Designing a minibinder against a lipocalin-like protein from Algoriphagus

The target, a lipocalin-like domain-containing protein from Algoriphagus (or possibly one domain of it): MRFLFLLILLIDPSALLGKWTLTFAEANFNLVNSAAFKSTPKDQQDEILEVNELYLNNAYYEFKKDTVYWTDVNAKEKEVVFKKGKWMIIGDTLRIFDYDKIYTYNYLIKLNGREDELQTRMIFPNGDIARSKETYKKE

The starting design, an 89-residue minibinder: MEKLKKQIKKLRKELDGDYPDPEDVKGIILLVNSLVEEFKKEFEGDEEKKEIIKELEKILDNYDHFPRNNAYVDFFMIIILSKIEEILE

Predicted starting complex, target first:
């Protein structure tokens, strides 16, 4: 059954097609509101907040038929990084193969078509599901 | 103390280049958890540093909230390193 995760979904994944912009990043929110962050030196706090805003203002996924485009940020260079890969859906798992890193990310997703809302939680290599979510809105 | 110094040197070497990608963070977390256990032994009688060590433990407990993006990993590593430096003061 090692080929099961290579199967094209029987359910039409067309609901993901389009551009989805970030509306909430729970892990980032929790981090900048934590006691540990607030006790970090002010210059480091300012650095983190600057890069965090860059991420929050520029984060998206754009799903095309065979290709997904997304963004990350480089904290040291304070720059938006544009990423590209392949994607597929298996059940409620979104798989994204990152062309640059030769690596596959797995996310548990919830898609609310009526509100054009996509929620993602990372699935770690050991199978654990991140408690934090990211929420995206379709443009 | 020698074990503590060796572990800190290893952590700094791991982070000297780029911070780890989200998929590779687990090894760093295991290293830092091991370092926390050495801090607890070394500073057992120091109430101020015990509080800082508790803060570091809370940061490590939030690992499961980890998103896919490198910026969050970088922030996480910066805060961890800041807490380690604070404990060593």
């Amino acid at each position: 059954m090692r080929f099961l995760f290579l199967l094209i979904l029987l359910i039409d994944p067309s609901a993901l097609l389009g551009k989805w912009t970030l509306t909430f990043a729970e892990a980032n929110f929790n981090l900048v509101n934590s006691a540990a962050f607030k006790s970090t030196p002010k210059d480091q706090q300012d650095e983190i907040l600057e890069v965090n805003e860059l991420y929050l203002n520029n984060a998206y996924y754009e799903f095309k038929k065979d290709t997904v485009y997304w963004t990350d940020v480089n904290a040291k260079e304070k720059e938006v990084v544009f990423k590209k890969g392949k994607w597929m859906i298996i059940g409620d798992t979104l798989r994204i193969f990152d062309y640059d890193k030769i690596y596959t990310y797995n996310y548990l997703i919830k898609l609310n078509g009526r509100e054009d809302e996509l929620q993602t939680r990372m699935i770690f290599p050991n199978g654990d599901i991140a408690r934090s979510k990211e929420t995206y809105k379709k443009e | 103390m020698e074990k503590l110094k060796k572990q800190i040197k290893k952590l700094r070497k791991e982070l000297d280049g780029d911070y780890p990608d989200p998929e590779d963070v687990k090894g760093i977390i295991l290293l830092v958890n091991s370092l926390v256990e050495e801090f607890k032994k070394e500073f057992e009688g120091d109430e101020e540093k015990k509080e800082i060590i508790k803060e570091l433990e809370k940061i490590l407990d939030n690992y499961d909230h980890f998103p896919r993006n490198n910026a969050y990993v970088d922030f996480f590593m910066i805060i961890i390193l800041s807490k380690i430096e604070e404990i060593l003061e």

The site combines a helical surface with neighboring strands and loops. The binder's fourth helix lays Y72, F75 and I79 against a largely nonpolar patch that includes target A27, L31, A36, F37, I48 and V51. The end of its third helix meets target R131 and S132, and the following loop reaches target Y55, Y107 and E134. Every structure and outcome here is computed, with no binding measured in an experiment.

Mutations always refer to the binder. Each variant is built on and compared with the current lead, which at first is the starting design.

1. With I59Y, H65L and D74T, binding is expected to stay about the same, so the starting design remains the lead. Binder H65 hydrogen-bonds to target S132, whereas leucine gives up those bonds and rests on target F124. The new tyrosine keeps the contact with target A36 and adds S34, and the threonine still touches target A75. Gains and losses may simply cancel.

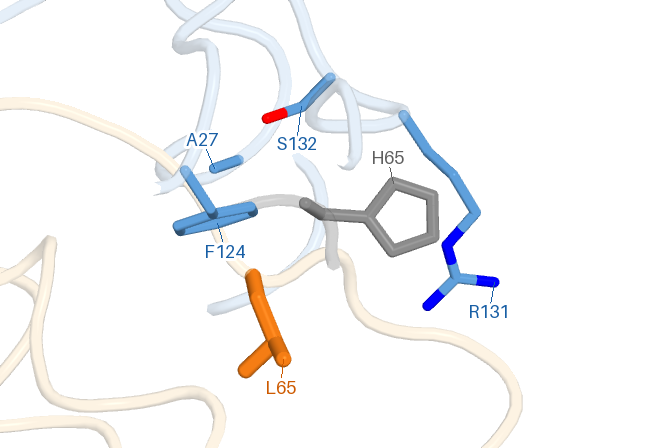
H65L near target F124, R131 and S132, with the old side chain in gray, the new one in orange and target residues in blue. In every panel, a dashed line is a polar contact in that particular model; a bond that most other predictions lack is treated as absent in the text.

2. The variant carrying F66I, Y72V and I79F is expected to be a weaker binder and is set aside. In the lead, binder F66 lies on target F124, Y72 covers target A27, N28 and L31, and I79 fits among target L31, A36, F37 and I48. The variant has no reliable docked structure, so we can only suspect that shrinking two side chains while enlarging another spoils the fit.

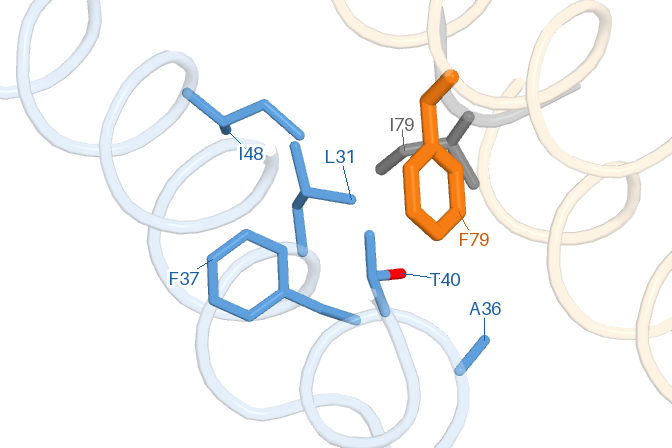
I79F with target L31, A36, F37 and I48.

3. R68P and F75M give what is expected to be a much stronger binder, and it becomes the current lead. The arginine's hydrogen bonds to target Y61, T71 and Y136 disappear, and proline simply rests against target E134. Methionine covers the same target residues as phenylalanine: L31, I48, V51 and N52. Binder A71, F76 and I78 gain packing on target Y55, L31 and E47, respectively. A stiffer loop and a more flexible hydrophobic side chain may together seat the helix better, though neither mutation is tested alone.

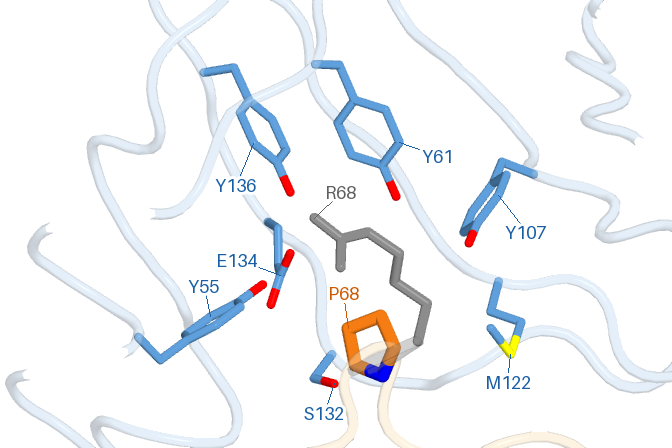
R68P with target Y61, Y107, E134 and Y136.

4. Combining D64K, N69S and N70L is expected to weaken binding, and the lead is unchanged. Binder N69 hydrogen-bonds to target N28 and E134; the shorter serine bonds to target D72 instead. Leucine at 70 can bond to that aspartate only through its backbone, and position 64 is peripheral before and after. Placing a nonpolar side chain beside a carboxylate is one plausible cost.

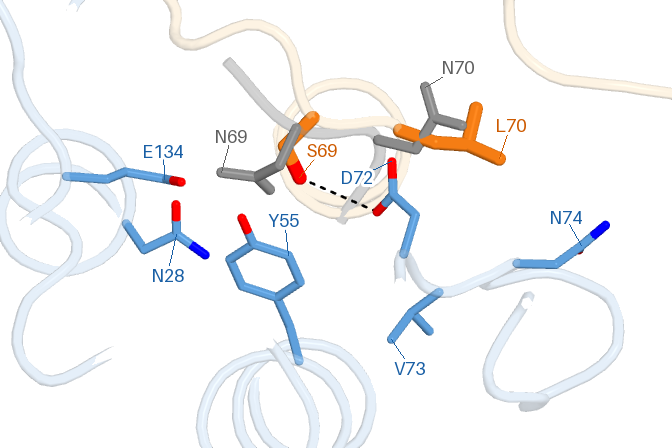
N69S and N70L with target N28, Y55, D72 and E134.

5. A weaker binder is also expected from N70R, A71Y and E85N, which are dropped. Arginine loses the hydrogen bond from position 70 to target D72 and brings positive charge close to target K76. Tyrosine at 71 adds a bond to target N28, but binder N69 loses its own bond to that residue. Position 85 gives up only a marginal contact. Repulsion and crowding are both reasonable suspects.

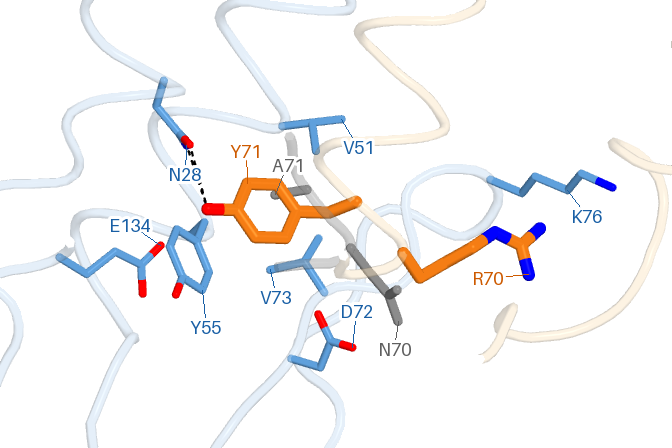
A71Y and N70R with target N28, Y55, D72 and K76.

6. D16W, D64H and A71I are expected to make a weaker binder, so none is kept. Isoleucine extends the alanine's packing on target Y55 and V73 to V51 and A75. Residue 64 gains a backbone hydrogen bond with target R131, while the tryptophan only grazes target E47. These contacts do not explain the decline, although this is again a variant with more bulk at 71.

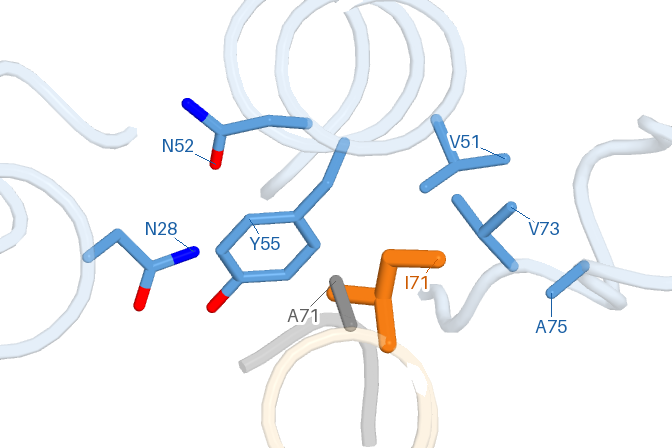
A71I with target V51, Y55, V73 and A75.

7. K26A, D64E and P68H leave expected binding essentially unchanged, and the lead stands. Histidine at 68 packs against target Y107 and M122 in place of the proline's contact with target E134. Positions 26 and 64 have little contact with the target in either form. Proline is apparently not the only acceptable residue at 68.

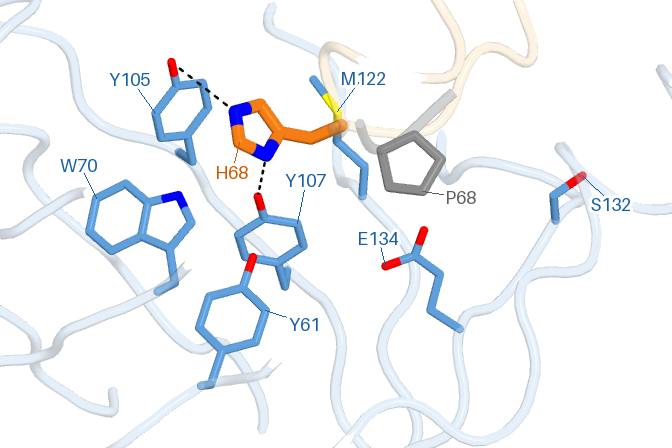
P68H with target Y107, M122 and E134.

8. The variant with Y19L, P68N and E85M is expected to bind about as well as the current lead and does not replace it. Asparagine at 68 lies against target Y105, Y107 and M122 and hydrogen-bonds to Y107. Neither the leucine nor the methionine engages the target consistently. Bonds to target R131 and S132 return, while binder I78 loses target E47. Extra hydrogen bonds need not bring a net gain.

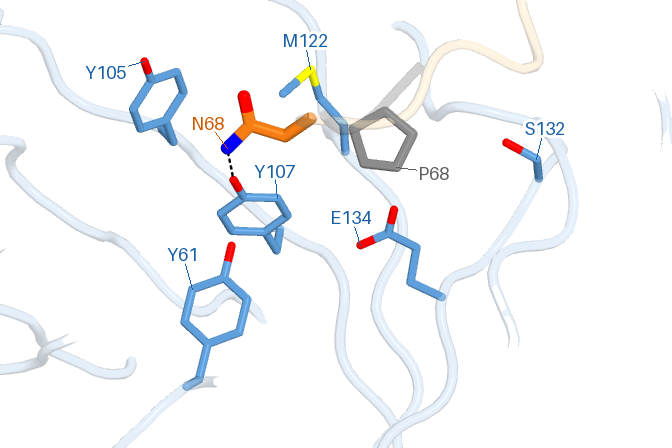
P68N with target Y105, Y107 and M122.

9. With E55Q, N70D and D74H, the design is expected to be a stronger binder and takes over as lead. Glutamine at 55 packs on target A35 and A36 and hydrogen-bonds to target S39, where the glutamate had no stable contact in the previous lead. Aspartate at 70 forms a salt bridge with target K101, though it also sits near the like-charged target D72. Histidine at 74 keeps target A75 and adds a hydrogen bond to target E47. Replacing an acid with a donor suits that glutamate, but any of the three mutations could contribute.

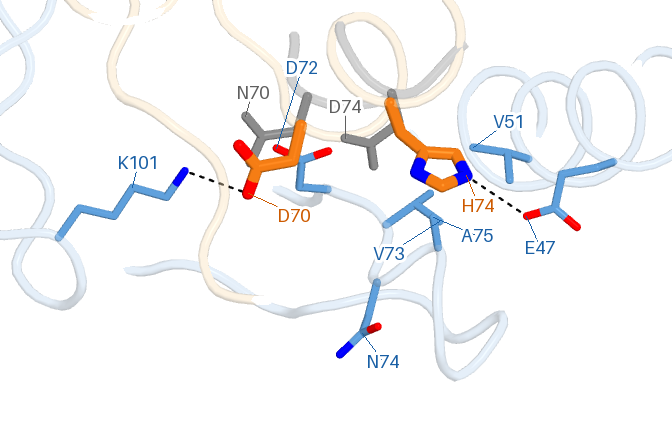
N70D and D74H with target E47, D72, A75 and K101.

10. Y72A together with M75Q is expected to give a much weaker binder and is discarded. Binder Y72 and M75 both cover target L31, with the methionine also reaching target I48, V51 and N52. No convincing complex is predicted for the variant. Removing the ring and making its neighbor polar probably strips too much nonpolar surface from the center of the interface.

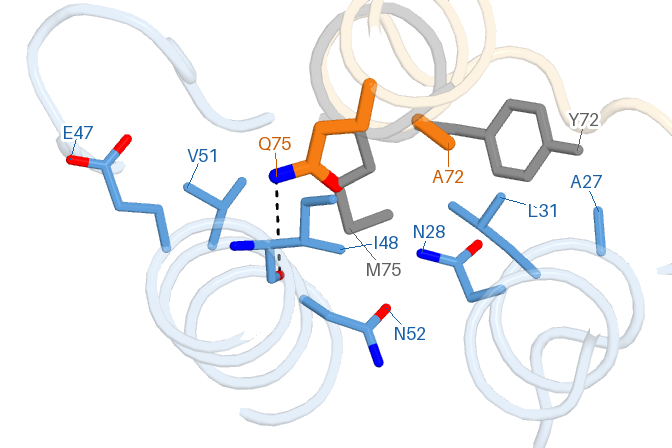
M75Q and Y72A with target N28, L31, I48 and V51.

11. Q55R, Y72S and M75H are likewise expected to weaken binding greatly, and the lead holds. The same central pair becomes more polar, while arginine replaces the glutamine that bonds to target S39. Again the binder finds no dependable placement. The result fits a need for hydrophobic cover over target L31 and I48, without separating the roles of 72 and 75.

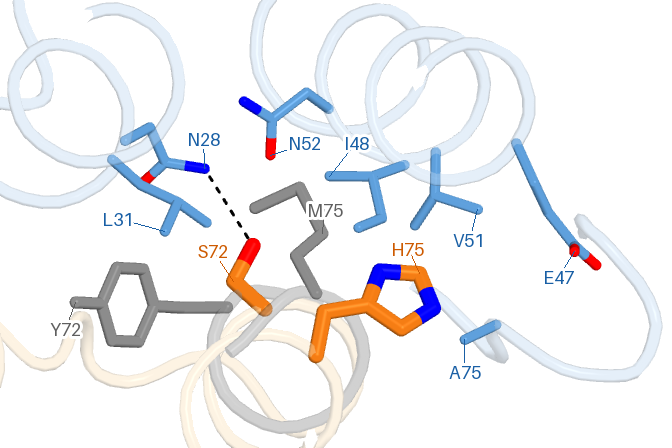
M75H and Y72S with target L31, I48, V51 and N52.

12. A much weaker binder is expected from H65D, P67G and Y72D, so they are not carried forward. Aspartate at 65 gains a salt bridge with target R131 but loses the backbone bond to target S132. Glycine gives up the proline's contact with target A27 and probably loosens the loop. Aspartate at 72 trades the tyrosine's packing for a hydrogen bond to target N28 and lies near the negative target E134. A new salt bridge does not appear to offset these costs.

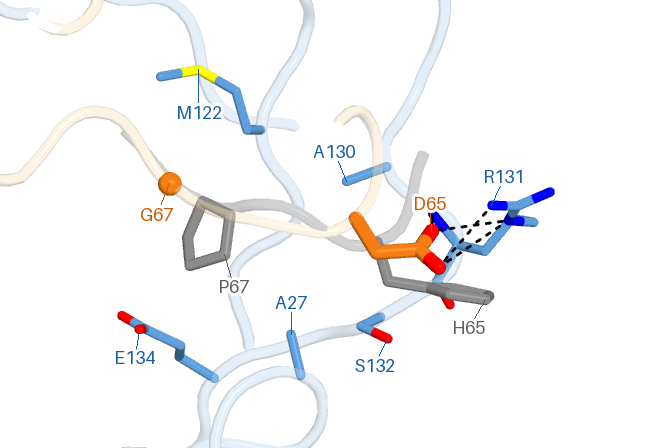
H65D and P67G with target A27, R131 and S132.

13. The combination I59K, F66D and Y72F is expected to be a far weaker binder and is also dropped. Lysine at 59 keeps target A36 but loses the isoleucine's packing on target L31. Aspartate at 66 puts a charge near target A27 and F124, though it only brushes them. Phenylalanine at 72 retains target A27 and L31 but loses N28. Charges beside nonpolar surface seem a likelier cause than the missing hydroxyl.

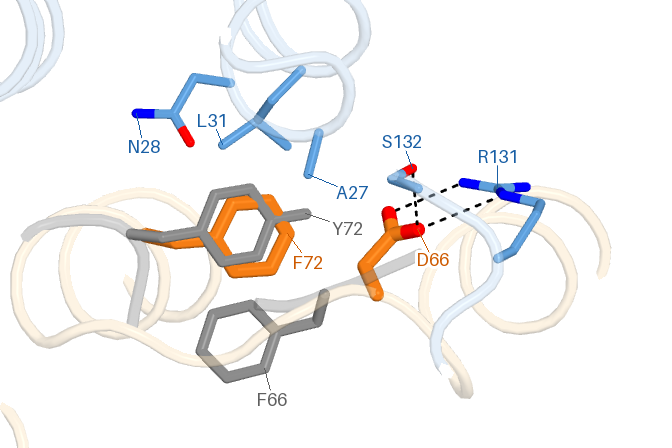
Y72F and F66D with target A27, N28, L31 and S132.

14. With P22L, A71K and F76W, expected binding is much weaker, and the lead stays. In the lead, binder P22 rests on target Y105 and M122, A71 sits against target Y55 and V73, and F76 just reaches target L31. All three side chains grow, and no reliable complex emerges. Steric crowding is a possible reason, consistent with the earlier enlargements at 71.

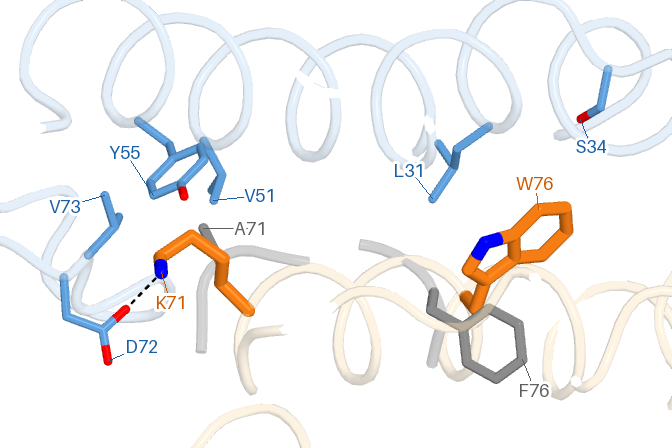
A71K and F76W with target L31, Y55 and V73.

15. N69S, Y72I and F76H yield what is expected to be a stronger binder, the new current lead. Isoleucine at 72 packs on target Y55 instead of A27, N28 and L31. Serine at 69 leaves target Y55 to bond with target D72, and histidine at 76 now packs on target L31. Binder N62 also gains hydrogen bonds to target N30 and the backbone of A27. The contacts seem to be redistributed, so an aromatic ring at 72 is dispensable in this setting. N69S also appears in variant 4, a reminder that a group's outcome is not a verdict on each member.

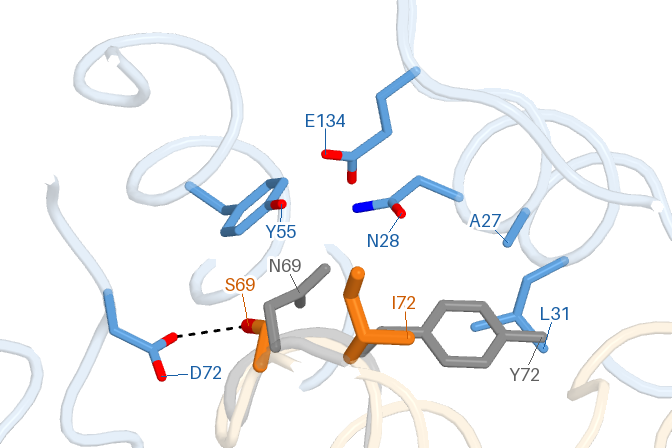
Y72I and N69S with target L31, Y55 and D72.

16. Adding D21T, D64K and F66A is expected to make a stronger binder, and all three are kept. Threonine at 21 packs on target Y103, where the aspartate had no lasting contact. Positions 64 and 66 remain marginal, near target F124. Binder P22 gains target P125 and H65 gains a backbone-to-backbone bond with target S132, although P68 and S69 lose contacts. The benefit may come from a small shift in how the binder sits.

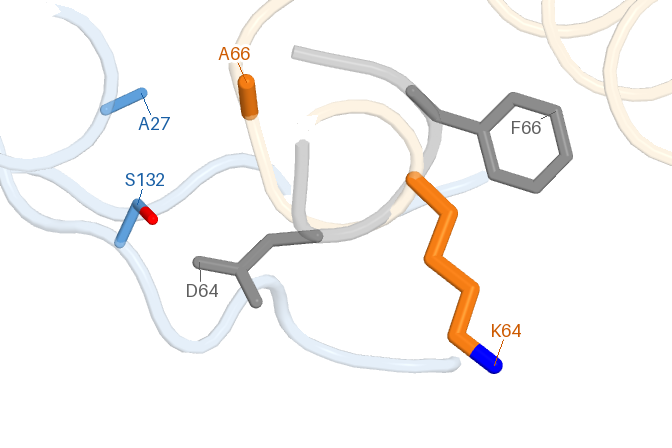
F66A and D64K with target A27 and S132, the old binder laid onto the new pose.

17. Q55W, P67V and K83N are expected to produce a much weaker binder and are not adopted. Tryptophan keeps target A36 but loses the glutamine's contacts with target A35 and S39. Valine lacks the proline's packing on target E134. Asparagine at 83 bonds to target T40 and the backbone of A36, replacing the lysine's bond to target S39. Binder D61 also loses its salt bridge with target R131. Releasing target S39 while loosening the loop could account for the drop.

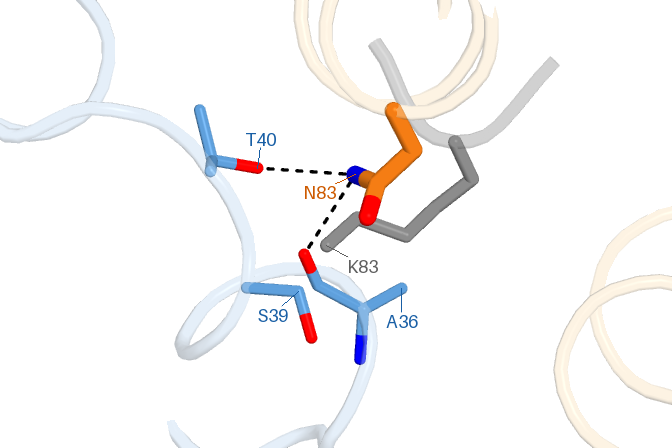
K83N with target A36, S39 and T40.

18. No real change in binding is expected from E14L and E38D, and the lead is retained. These positions, in the binder's first and second helices, make no consistent contact with the target before or after mutation, which fits the neutral result.

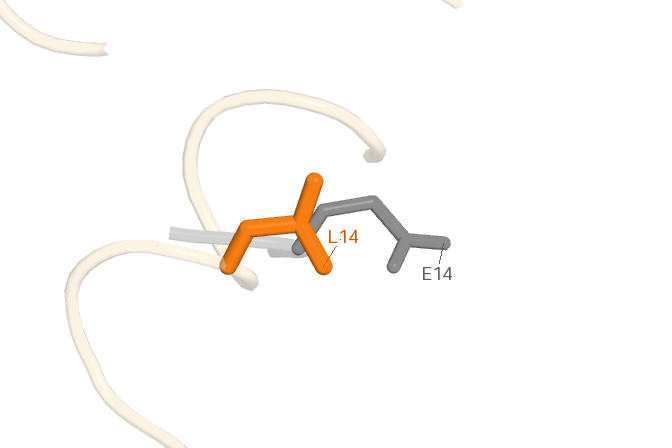
E14L, with no target residue close enough to be drawn.

19. The variant with L15F, Y19Q and I79V is expected to be a stronger binder and becomes the lead. Binder Y19 only skims target K101, whereas glutamine hydrogen-bonds to target W70, makes backbone bonds to target D72 and K101, and packs on target D72 and Y105. Binder D18 gains a salt bridge with target K83, while binder D70 loses both its bridge to target K101 and its like-charge approach to target D72. Valine at 79 keeps target L31, A36 and F37 but loses I48, and the phenylalanine hardly reaches the target. The newly engaged loop is the most visible explanation, though not an isolated one.

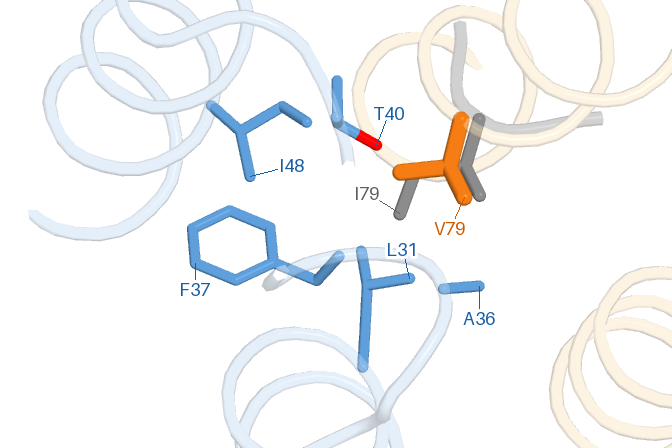
I79V with target L31, A36, F37 and I48.

Variant 19 is the best design overall. It has a confidently predicted interface and is expected to be a much stronger binder than the starting design.

Its sequence: MEKLKKQIKKLRKEFDGDQPTPEDVKGIILLVNSLVEEFKKEFEGDEEKKEIIKQLEKILDNYKHAPPSDAIVHMHMIVILSKIEEILE

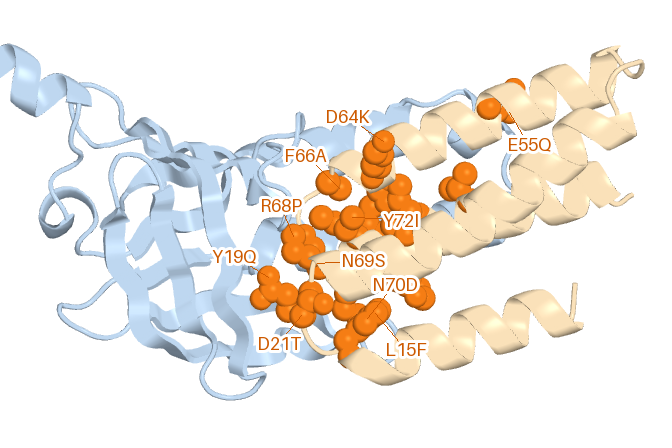
The final complex, with the target in pale blue, the binder in pale orange and side chains that differ from the start as orange spheres.

What does this target want? The predictions favor a hydrophobic center, with binder I59, M75, I78 and V79 covering target L31, A36, F37, I48 and V51. Against target Y55 they favor a small residue at 71 and, in the final arrangement, isoleucine at 72. Around that center they favor matched polar groups: binder H74 with target E47, K83 with target S39, N62 with target N30, D61 and H65 with target R131, and S69 with target D72. Along the target's strands and adjoining loops, binder D18 and Q19 supply a salt bridge and hydrogen bonds, while T21, P22 and P68 pack on the surface formed by target Y103, Y105 and M122.

The predictions disfavor variants with bulk at 71, small or charged residues at 72, polar replacements at 75, leucine or arginine at 70, added charges at 59 and 66, or loss of the proline at 67. Because mutations always come in groups, these are tendencies and remain unproven for any single position.